# Designing a minibinder against glycerol-3-phosphate acyltransferase

The target was a glycerol-3-phosphate acyltransferase from Gammaproteobacteria.

Target sequence: MQTDRFIAHVYEDCPQLAPDVVHQCTLIALDSLCEQLPKDQTARMAEQLPDEISDAIRAGGERSDTSYVPISLDDFYGKVEFRTELPSRDTRQLVASVIRTLDKALSDGEAEAVALDLPSELDRLLH

Starting binder sequence: QRITARELLRAFFRRHRFPASFYDRFDEILAEAGDLLIDDEGVAAFVHRYFPDFEPHAQRWPIRAMREIVRRQ

The predicted pose of the binder on its target:
């Protein structure tokens, strides 16, 4: 999947947001999510994804070693809200769309591995 | 363990990516308070003062992230 297609899928789910806003916030959401995944997992994900998406994933993964305190689901949404400046409803909508789009873009085996590696506090992001 | 707001915000924005509008806010804060000395206890007040438009649940993460930066000094 190409970068423009990835962003287009997110925009379809968040049409109330300007396209450039969707683009930047998608990268921030990926970066934020990948802070919660093991670095080696994020490296494997990045290999399957286009350059700009891959870069956001690797950047988040580089910081995953600093996550000594488990993040709650509410705190994860709060992180994305702060980083994007989006309202809470738009943040949740965008995050859900990014995860759905990521599931479409990854191989079935890699998508399953991501689901297994995600901290249990964040399991509801997958549903 | 005290650093200036300038040093704190430079480290914070270096570690994390933000939208362009956030960098305008960064510049405004530095102009007003860049020389302010911040310790671990002062981070929460700093975030409340300069990011007041965020709900409390959205302020917890930047408070924690900035405290980590202060503690590494």
């Amino acid at each position: 999947m190409q970068t423009d297609r990835f962003i287009a899928h997110v925009y379809e789910d968040c049409p109330q947001l300007a396209p450039d806003v969707v683009h930047q916030c998608t990268l921030i959401a990926l970066d934020s999510l990948c802070e919660q995944l093991p670095k080696d997992q994020t490296a494997r994900m990045a290999e399957q994804l286009p350059d700009e998406i891959s870069d956001a994933i690797r950047a988040g993964g580089e910081r995953s070693d600093t996550s000594y305190v488990p993040i709650s689901l509410d705190d994860f949404y709060g992180k994305v809200e702060f980083r994007t400046e989006l309202p809470s409803r738009d943040t949740r909508q965008l995050v859900a769309s990014v995860i759905r789009t990521l599931d479409k873009a990854l191989s079935d085996g890699e998508a399953e591995a991501v689901a297994l590696d995600l901290p249990s506090e964040l399991d509801r992001l997958l549903h | 363990q005290r650093i200036t707001a300038r040093e704190l915000l430079r480290a914070f924005f270096r570690r994390h990516r933000f939208p362009a509008s956030f960098y305008d806010r960064f510049d405004e804060i530095l102009a007003e308070a860049g020389d302010l000395l911040i310790d671990d206890e002062g981070v929460a007040a700093f975030v409340h003062r300069y990011f007041p438009d965020f709900e409390p649940h959205a302020q917890r993460w930047p408070i924690r992230a900035m405290r980590e930066i202060v503690r590494r000094q």

All structures were predicted, and every outcome was computed from their interfaces rather than measured.

## 1. Positions 57 and 64

The first variant had glycine in place of His57 and lysine in place of Arg64, both in the binder's fourth helix. His57 had lain against target Glu81 and hydrogen-bonded to it, while Arg64 only grazed target Val69, Ile71 and Asp75. The mutations were predicted to destabilize the complex and were discarded. Gly57 merely brushed target Gly78, Lys64 found no lasting partner, and binder Arg60 lost its salt bridge to target Asp74. Polar contacts had been given up without replacement, which probably explains the decline.

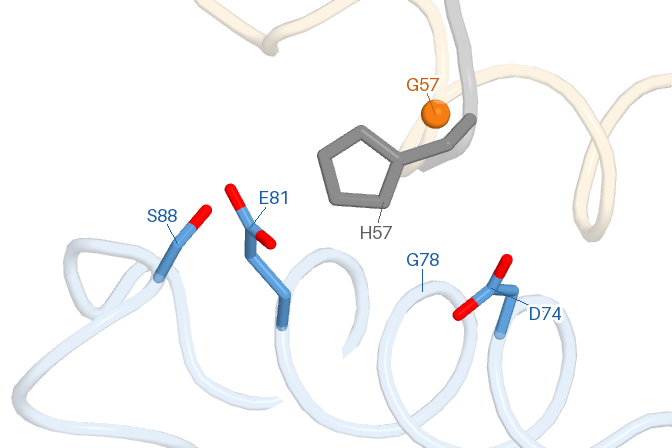
Glycine in place of binder His57 near target Asp74, Gly78, Glu81 and Ser88, with the old side chain gray, the new residue orange and the target's residues blue. Throughout, dashed lines are the polar contacts of just the one model drawn; the text follows the consensus of the predictions, so the two can differ.

## 2. Positions 17 and 19

One binder loop received tyrosine in place of Arg17 and leucine in place of Pro19. The backbone of Arg17 had hydrogen-bonded to target Arg83, and Pro19 had rested on target Ile28. The predicted effect on binding was essentially null, and the starting design was retained. Tyr17 lay against target Leu27 and Ile28, while Leu19 met target Gln24 and Thr84 and formed a backbone hydrogen bond with Arg83. The loop seems to have traded its contacts for others of similar value.

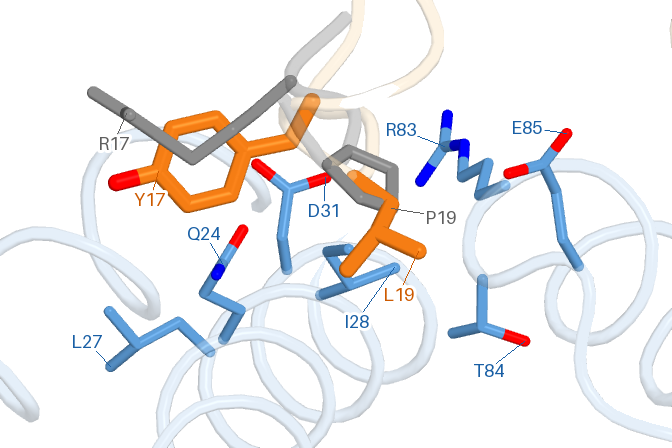
Tyrosine in place of binder Arg17 and leucine in place of Pro19, with target Gln24, Leu27, Ile28, Asp31, Arg83, Thr84 and Glu85.

## 3. Positions 17 and 22

This variant carried alanine in place of Arg17, whose backbone bonded to target Arg83, and histidine in place of Phe22, a second-helix residue touching target Phe82 and Glu85. The binder's modelled hold became tighter, making this the best design so far. Ala17 kept the backbone bond, which needs no long side chain. His22 preserved the ring contacts and added hydrogen bonds to Glu85 and the Phe82 backbone. Target Glu85 lost its salt bridge with binder Arg25, but also the like-charged neighbor Asp53. The new bonds may have helped, although neither mutation was tested alone.

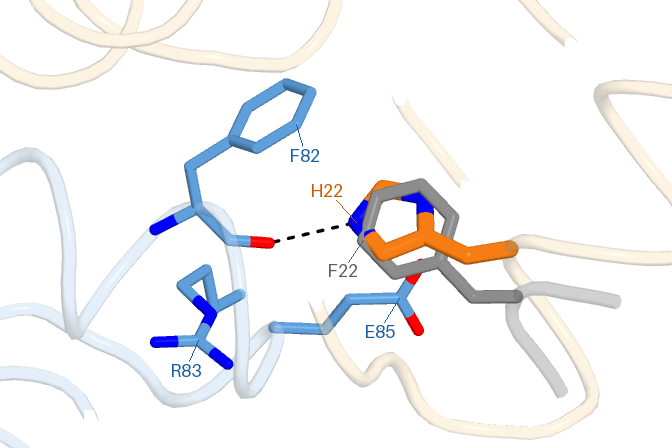
Histidine in place of binder Phe22, with target Phe82, Arg83 and Glu85.

## 4. Positions 57 and 68

The binder's fourth helix took glycine in place of His57, the partner of target Glu81, and aspartate in place of Glu68, which had no consistent contact. Together they severely compromised the predicted affinity and were not kept. Gly57 no longer engaged the target, and binder Asp68 only skimmed target Tyr68. The uncompensated loss at Glu81 may have contributed, but the contacts hardly explain so large a decline.

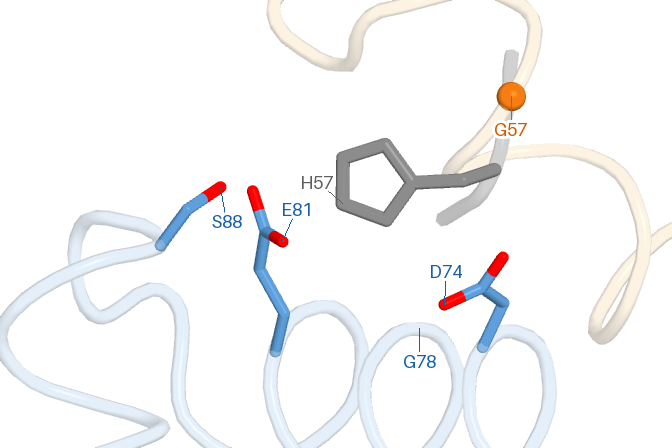
Glycine in place of binder His57, with target Asp74, Gly78, Glu81 and Ser88.

## 5. Positions 22 and 62

Next came phenylalanine in place of His22 and alanine in place of Pro62, in the binder's fourth helix. Both old residues touched target Phe82, and His22 also bonded to its backbone and to target Glu85. In silico, the pair looked like a downgrade, and it was set aside. Both new residues still met Phe82, but phenylalanine could not supply histidine's hydrogen bonds. Binder Arg60 also lost a salt bridge to target Asp75, while binder Arg25 regained one to Glu85. On balance, the polar losses apparently weighed more.

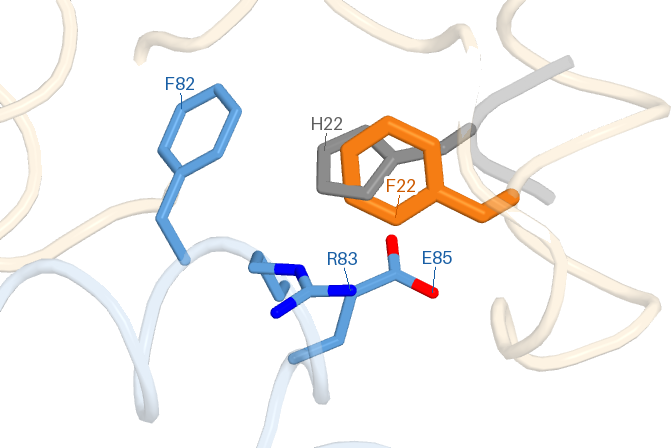
Phenylalanine in place of binder His22, with target Phe82, Arg83 and Glu85.

## 6. Position 18

A single mutation put isoleucine in place of Phe18, a binder loop residue lying against target Phe82 and Arg83. The variant gained predicted affinity and became the best design so far. Ile18 kept only the Phe82 contact. Nearby, binder His16 left target Glu35, settled against target Lys79 with a hydrogen bond, and bonded through its backbone to Arg83. The smaller hydrophobic side chain probably let this stretch sit more favorably, even though the backbone of binder Arg15 lost a bond to target Arg63.

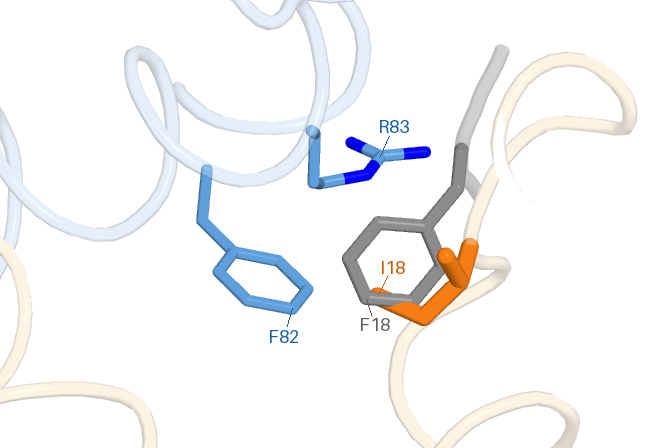
Isoleucine in place of binder Phe18 beside target Phe82 and Arg83, with the old binder superimposed on the new pose.

## 7. Positions 18 and 19

The same binder loop received valine in place of Ile18, which touched target Phe82, and aspartate in place of Pro19, which touched target Ile28 and Arg83. The complex was predicted to be strongly destabilized, and the variant was dropped. Val18 still reached Phe82, but Asp19 exchanged proline's contacts for a hydrogen bond to target Gln24. Binder His22 bonded to target Glu85 but came away from Phe82. A shorter side chain and the loss of proline's rigidity may together have unseated the loop.

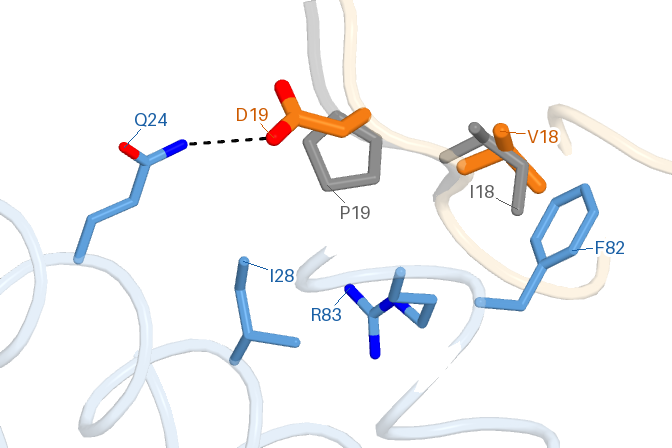
Valine in place of binder Ile18 and aspartate in place of Pro19, with target Gln24, Ile28, Phe82 and Arg83.

## 8. Positions 22 and 62

Phenylalanine in place of His22 and alanine in place of Pro62 were now introduced into the binder containing Ile18. Both old residues touched target Phe82, and His22 bonded to its backbone while touching target Glu85 without a hydrogen bond. The computed effect on binding was favorable, giving a new best design so far. Phe22 and Ala62 maintained the packing, and binder Glu55 gained hydrogen bonds to target Ser88, despite approaching the like charge of target Glu81. Histidine had less to lose here than in variant 5, which may explain the reversal.

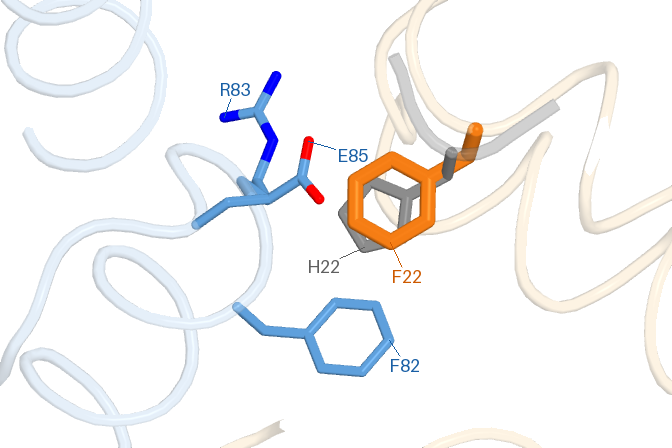
Phenylalanine in place of binder His22, shown among target Phe82, Arg83 and Glu85.

## 9. Positions 57 and 64

The binder again received glycine in place of His57 and lysine in place of Arg64. By this stage His57 touched and hydrogen-bonded to target Asp74 and Glu81, and Arg64 formed a salt bridge with target Asp75. The predicted hold was tighter, and this became the best design so far. Lys64 preserved the salt bridge. Gly57 made only glancing contact, but the backbone of binder Ala58 now bonded to Glu81, and binder Glu55 moved away from that like charge. Unlike in variants 1 and 4, Glu81 found a replacement partner, which plausibly made the histidine dispensable.

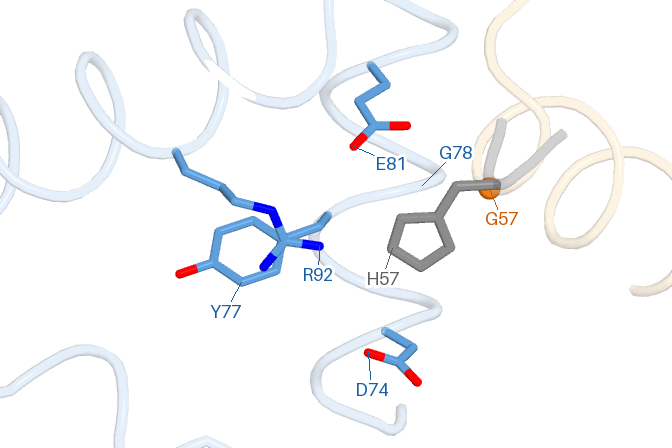
Glycine in place of binder His57, with target Asp74, Tyr77, Gly78, Glu81 and Arg92.

## 10. Positions 16 and 61

This variant had serine in place of His16, in the binder's first helix, and phenylalanine in place of Trp61, in its fourth. His16 had bonded to target Lys79 and Arg83, while Trp61 spanned target Asp75, Gly78, Lys79 and Phe82. Predicted affinity was heavily compromised, and neither mutation was kept. Ser16 retained only the backbone bond to Arg83, Phe61 fell short of Asp75, and binder Ala17 lost its own bond to Arg83. Both replacements were probably too small to cover the surface around Lys79, though their effects cannot be separated.

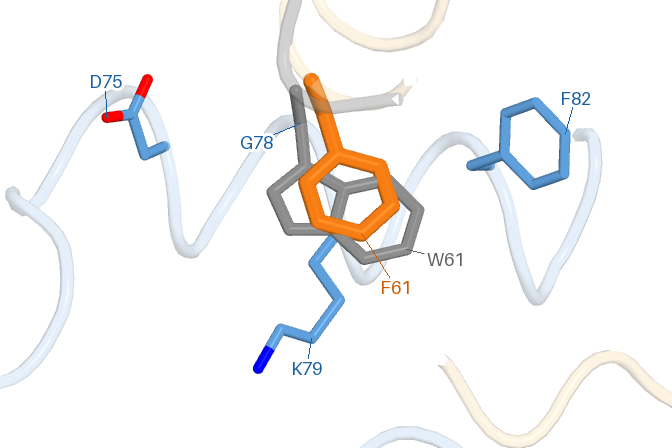
Phenylalanine in place of binder Trp61, with target Asp75, Gly78, Lys79 and Phe82.

## 11. Positions 19 and 22

The binder was given phenylalanine in place of Pro19, which rested on target Arg83, and isoleucine in place of Phe22, which met target Phe82 and Glu85. Computationally this looked like a major downgrade, and it was rejected. The variant could not be placed reliably on the target, leaving no contacts to interpret. A bulky ring in the loop or a β-branched residue in the helix might have disturbed the fit.

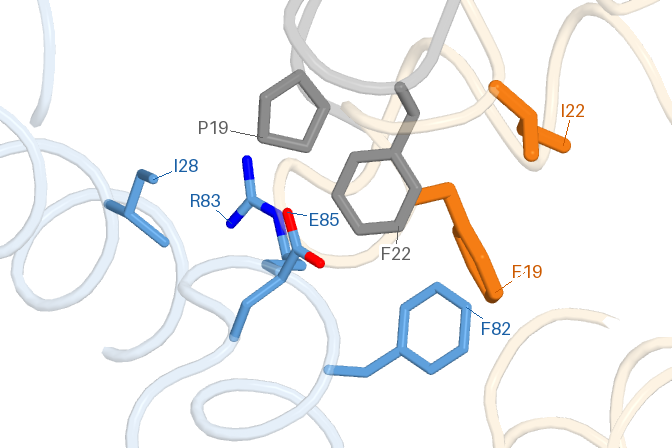
Phenylalanine in place of binder Pro19 and isoleucine in place of Phe22, superimposed on the earlier design's pose, with target Ile28, Phe82, Arg83 and Glu85.

## 12. Positions 15 and 61

Here the binder carried glutamate in place of Arg15 and alanine in place of Trp61. Arg15, in the first helix, had only brushed target Arg63 and Asp65, whereas Trp61 covered target Asp75, Gly78, Lys79 and Phe82. The variant lost much of its predicted affinity and was discarded. Its position on the target was uncertain. Removing the broad indole ring is the likelier cause, in keeping with variant 10, although the charge reversal may have contributed.

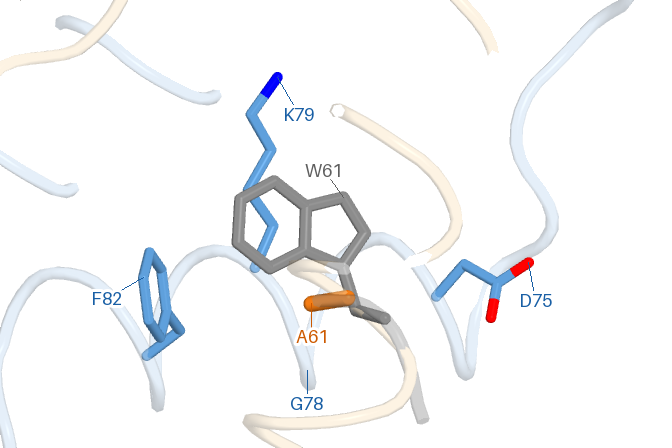
Alanine in place of binder Trp61, with target Asp75, Gly78, Lys79 and Phe82.

## 13. Positions 19 and 58

The next binder had isoleucine in place of Pro19, which touched target Arg83, and glycine in place of Ala58, which lay against target Glu81 and Phe82. The modelled complex was greatly destabilized, so the pair was abandoned. Ile19 met target Ile28 instead, and binder Ala17 left target Arg63. Gly58 kept alanine's backbone bond to Glu81 but lost its packing. The missing methyl group may have left a gap, and both mutations could have loosened the backbone.

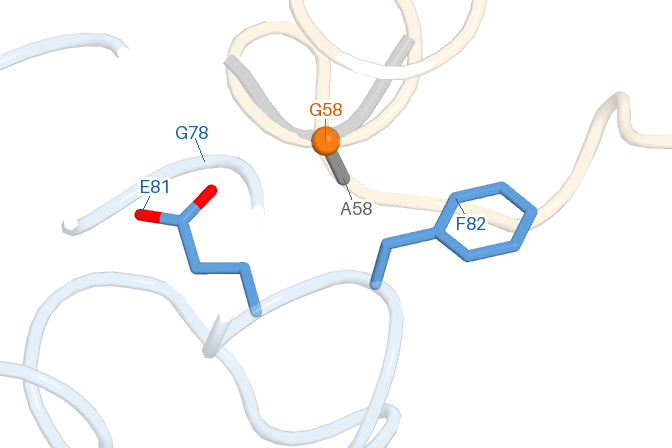
Glycine in place of binder Ala58, with target Gly78, Glu81 and Phe82.

## 14. Position 22

This variant had only leucine in place of Phe22, the binder residue against target Phe82 and Glu85. The predicted effect on binding was about null, and phenylalanine stayed. Leu22 made the same contacts, and binder Ser21 regained a hydrogen bond to Glu85. An aromatic ring therefore seems unnecessary here if a suitably shaped side chain fills the space.

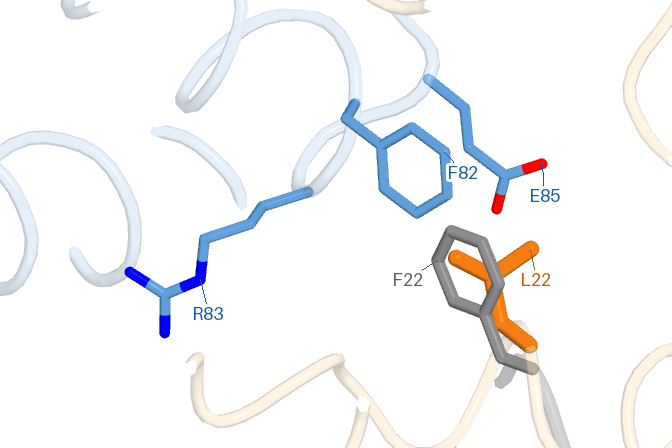
Leucine in place of binder Phe22, with target Phe82, Arg83 and Glu85.

## 15. Positions 12 and 17

The binder received leucine in place of Phe12, a first-helix contact of target Phe82, and leucine in place of Ala17, which touched target Arg63 and bonded to target Arg83. Its predicted hold was far looser, and the variant was not pursued. Leu12 still met Phe82, and Leu17 kept the backbone bond but left Arg63. Binder His16 lost its bonds to target Lys79 and Arg83, and binder Ile18 lost Phe82. Either mutation could have displaced this segment, undoing contacts gained in variant 6.

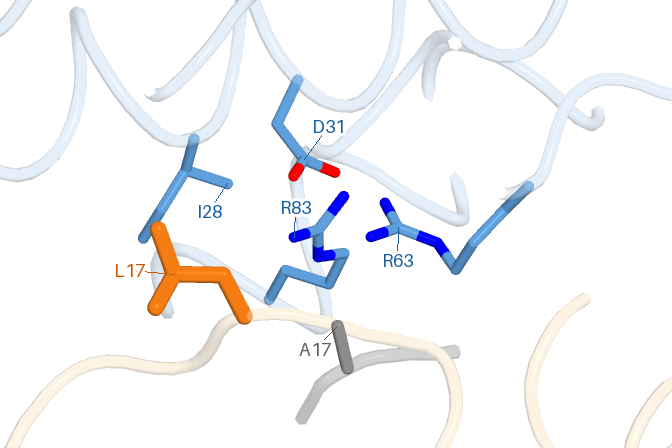
Leucine in place of binder Ala17, with target Ile28, Asp31, Arg63 and Arg83.

## 16. Position 55

A binder loop took serine in place of Glu55, which had leaned on target Pro87. Predicted affinity was roughly conserved, and the mutation was not adopted. Ser55 hydrogen-bonded to target Glu81, while the backbone of binder Ala58 lost its bond to that residue. One partner for the carboxylate apparently served about as well as the other.

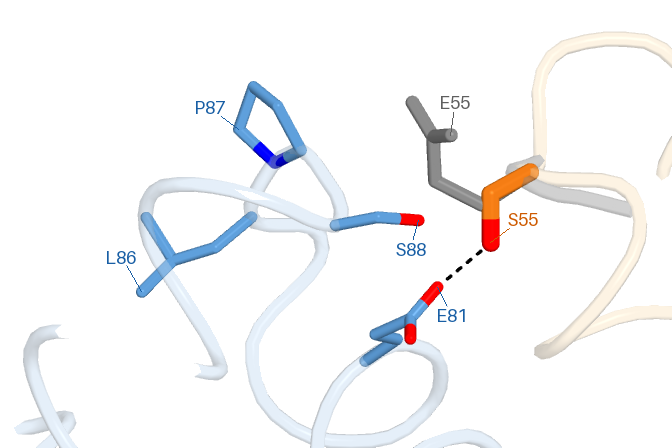
Serine in place of binder Glu55, with target Glu81, Leu86, Pro87 and Ser88.

## 17. Positions 17 and 58

This binder carried asparagine in place of Ala17, beside target Arg63 and Arg83, and leucine in place of Ala58, against target Glu81 and Phe82. The calculation indicated a steep downgrade, and both alanines were retained. No trustworthy arrangement of the complex emerged. Leucine may have been too large where the binder's helix closely approached the target's, but a contribution from Asn17 cannot be excluded.

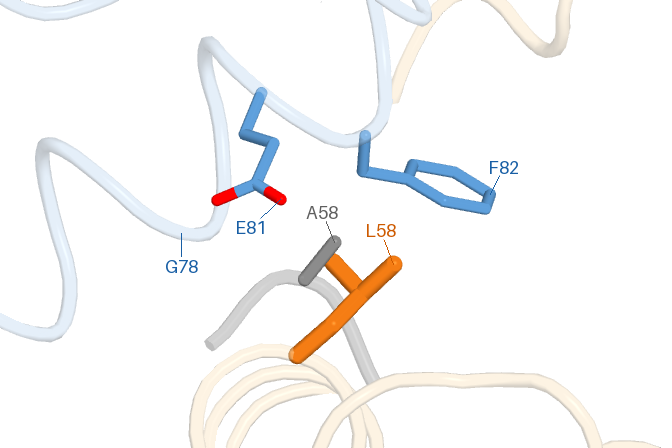
Leucine in place of binder Ala58, with target Gly78, Glu81 and Phe82.

## 18. Position 54

The sole mutation was histidine in place of Phe54, a binder loop residue touching target Phe82 and Glu85. The variant kept about the same predicted affinity and was not carried forward. His54 reproduced both contacts, suggesting that this site accepts a more polar ring without benefiting from it.

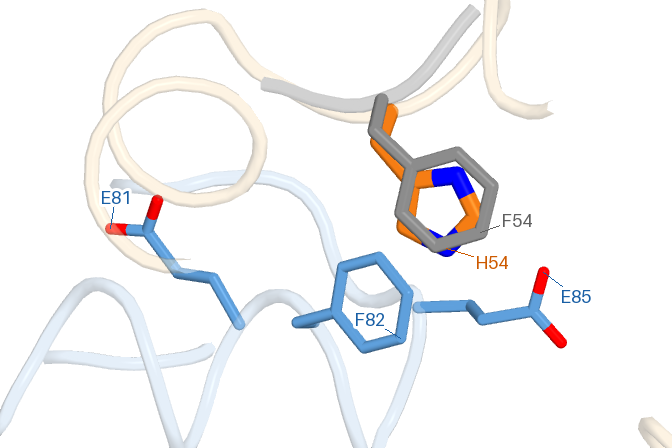
Histidine in place of binder Phe54, with target Glu81, Phe82 and Glu85.

## 19. Positions 22 and 54

The binder was given histidine in place of Phe22 and alanine in place of Phe54, both of which had touched target Phe82 and Glu85. The predicted stability of the complex was essentially unchanged, and the best design so far stood. Ala54 lost touch with the target, but His22 kept both contacts, reached target Arg83 and bonded to the Phe82 backbone. Binder Pro19 regained target Ile28, and binder Ser21 bonded to Glu85. These gains may have offset the missing ring, or Phe54 may have contributed little.

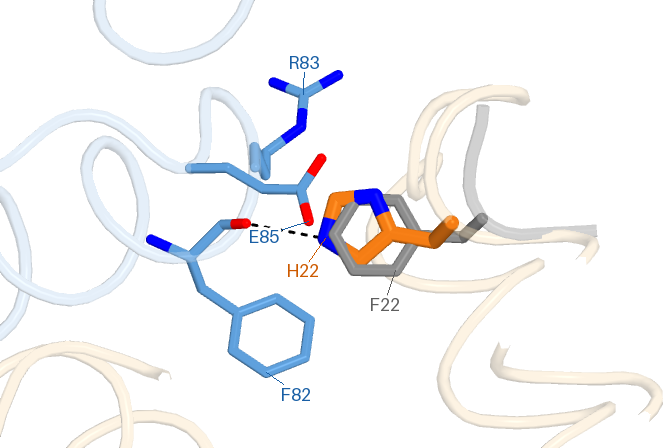
Histidine in place of binder Phe22, with target Phe82, Arg83 and Glu85.

## What the target wants from a binder

The best design overall was variant 9, whose interface was modelled with confidence and whose predicted binding far surpassed that of the starting design. It differed from the start at Ala17, Ile18, Gly57, Ala62 and Lys64.

Final binder sequence: QRITARELLRAFFRRHAIPASFYDRFDEILAEAGDLLIDDEGVAAFVHRYFPDFEPGAQRWAIKAMREIVRRQ

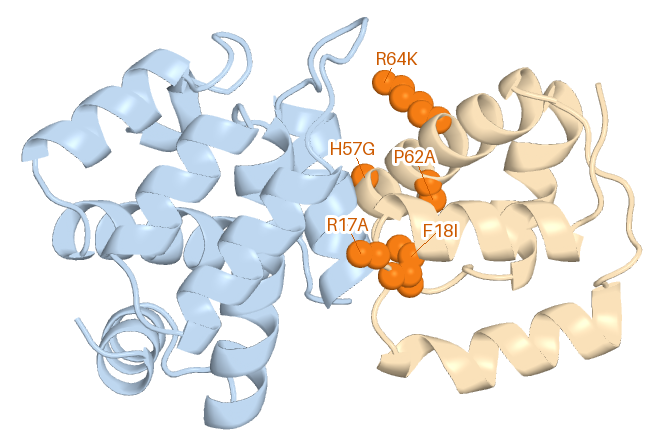
The whole final complex, with the target pale blue, the binder pale orange and the side chains that differ from the start shown as orange spheres.

The predictions favored a largely hydrophobic enclosure of target Phe82, formed by binder Phe12, Ile18, Phe22, Phe51, Phe54, Ala58, Trp61 and Ala62. Isoleucine at position 18 was the only improvement isolated by a single mutation. Position 22 accepted phenylalanine or leucine, and histidine in some settings, while position 54 tolerated histidine. The best design also had a broad tryptophan at 61 across the target's helix and a small alanine at 58.

Around this core, the predictions favored polar partners for the target's charged residues: binder His16 for Lys79, the backbone at binder positions 16 and 17 for Arg83, a hydrogen-bond donor for Glu81, and a positive side chain at binder position 64 for Asp75.

The changes to avoid were shrinking binder Trp61 or His16, resizing Ala58, enlarging Ala17, and replacing Pro19 once Ile18 was present. These warnings all came from paired mutations, so individual blame remains uncertain. Two pairs of mutations that were unfavorable early became favorable later, so the predictions also favored judging each side chain alongside the contacts its neighbors could make.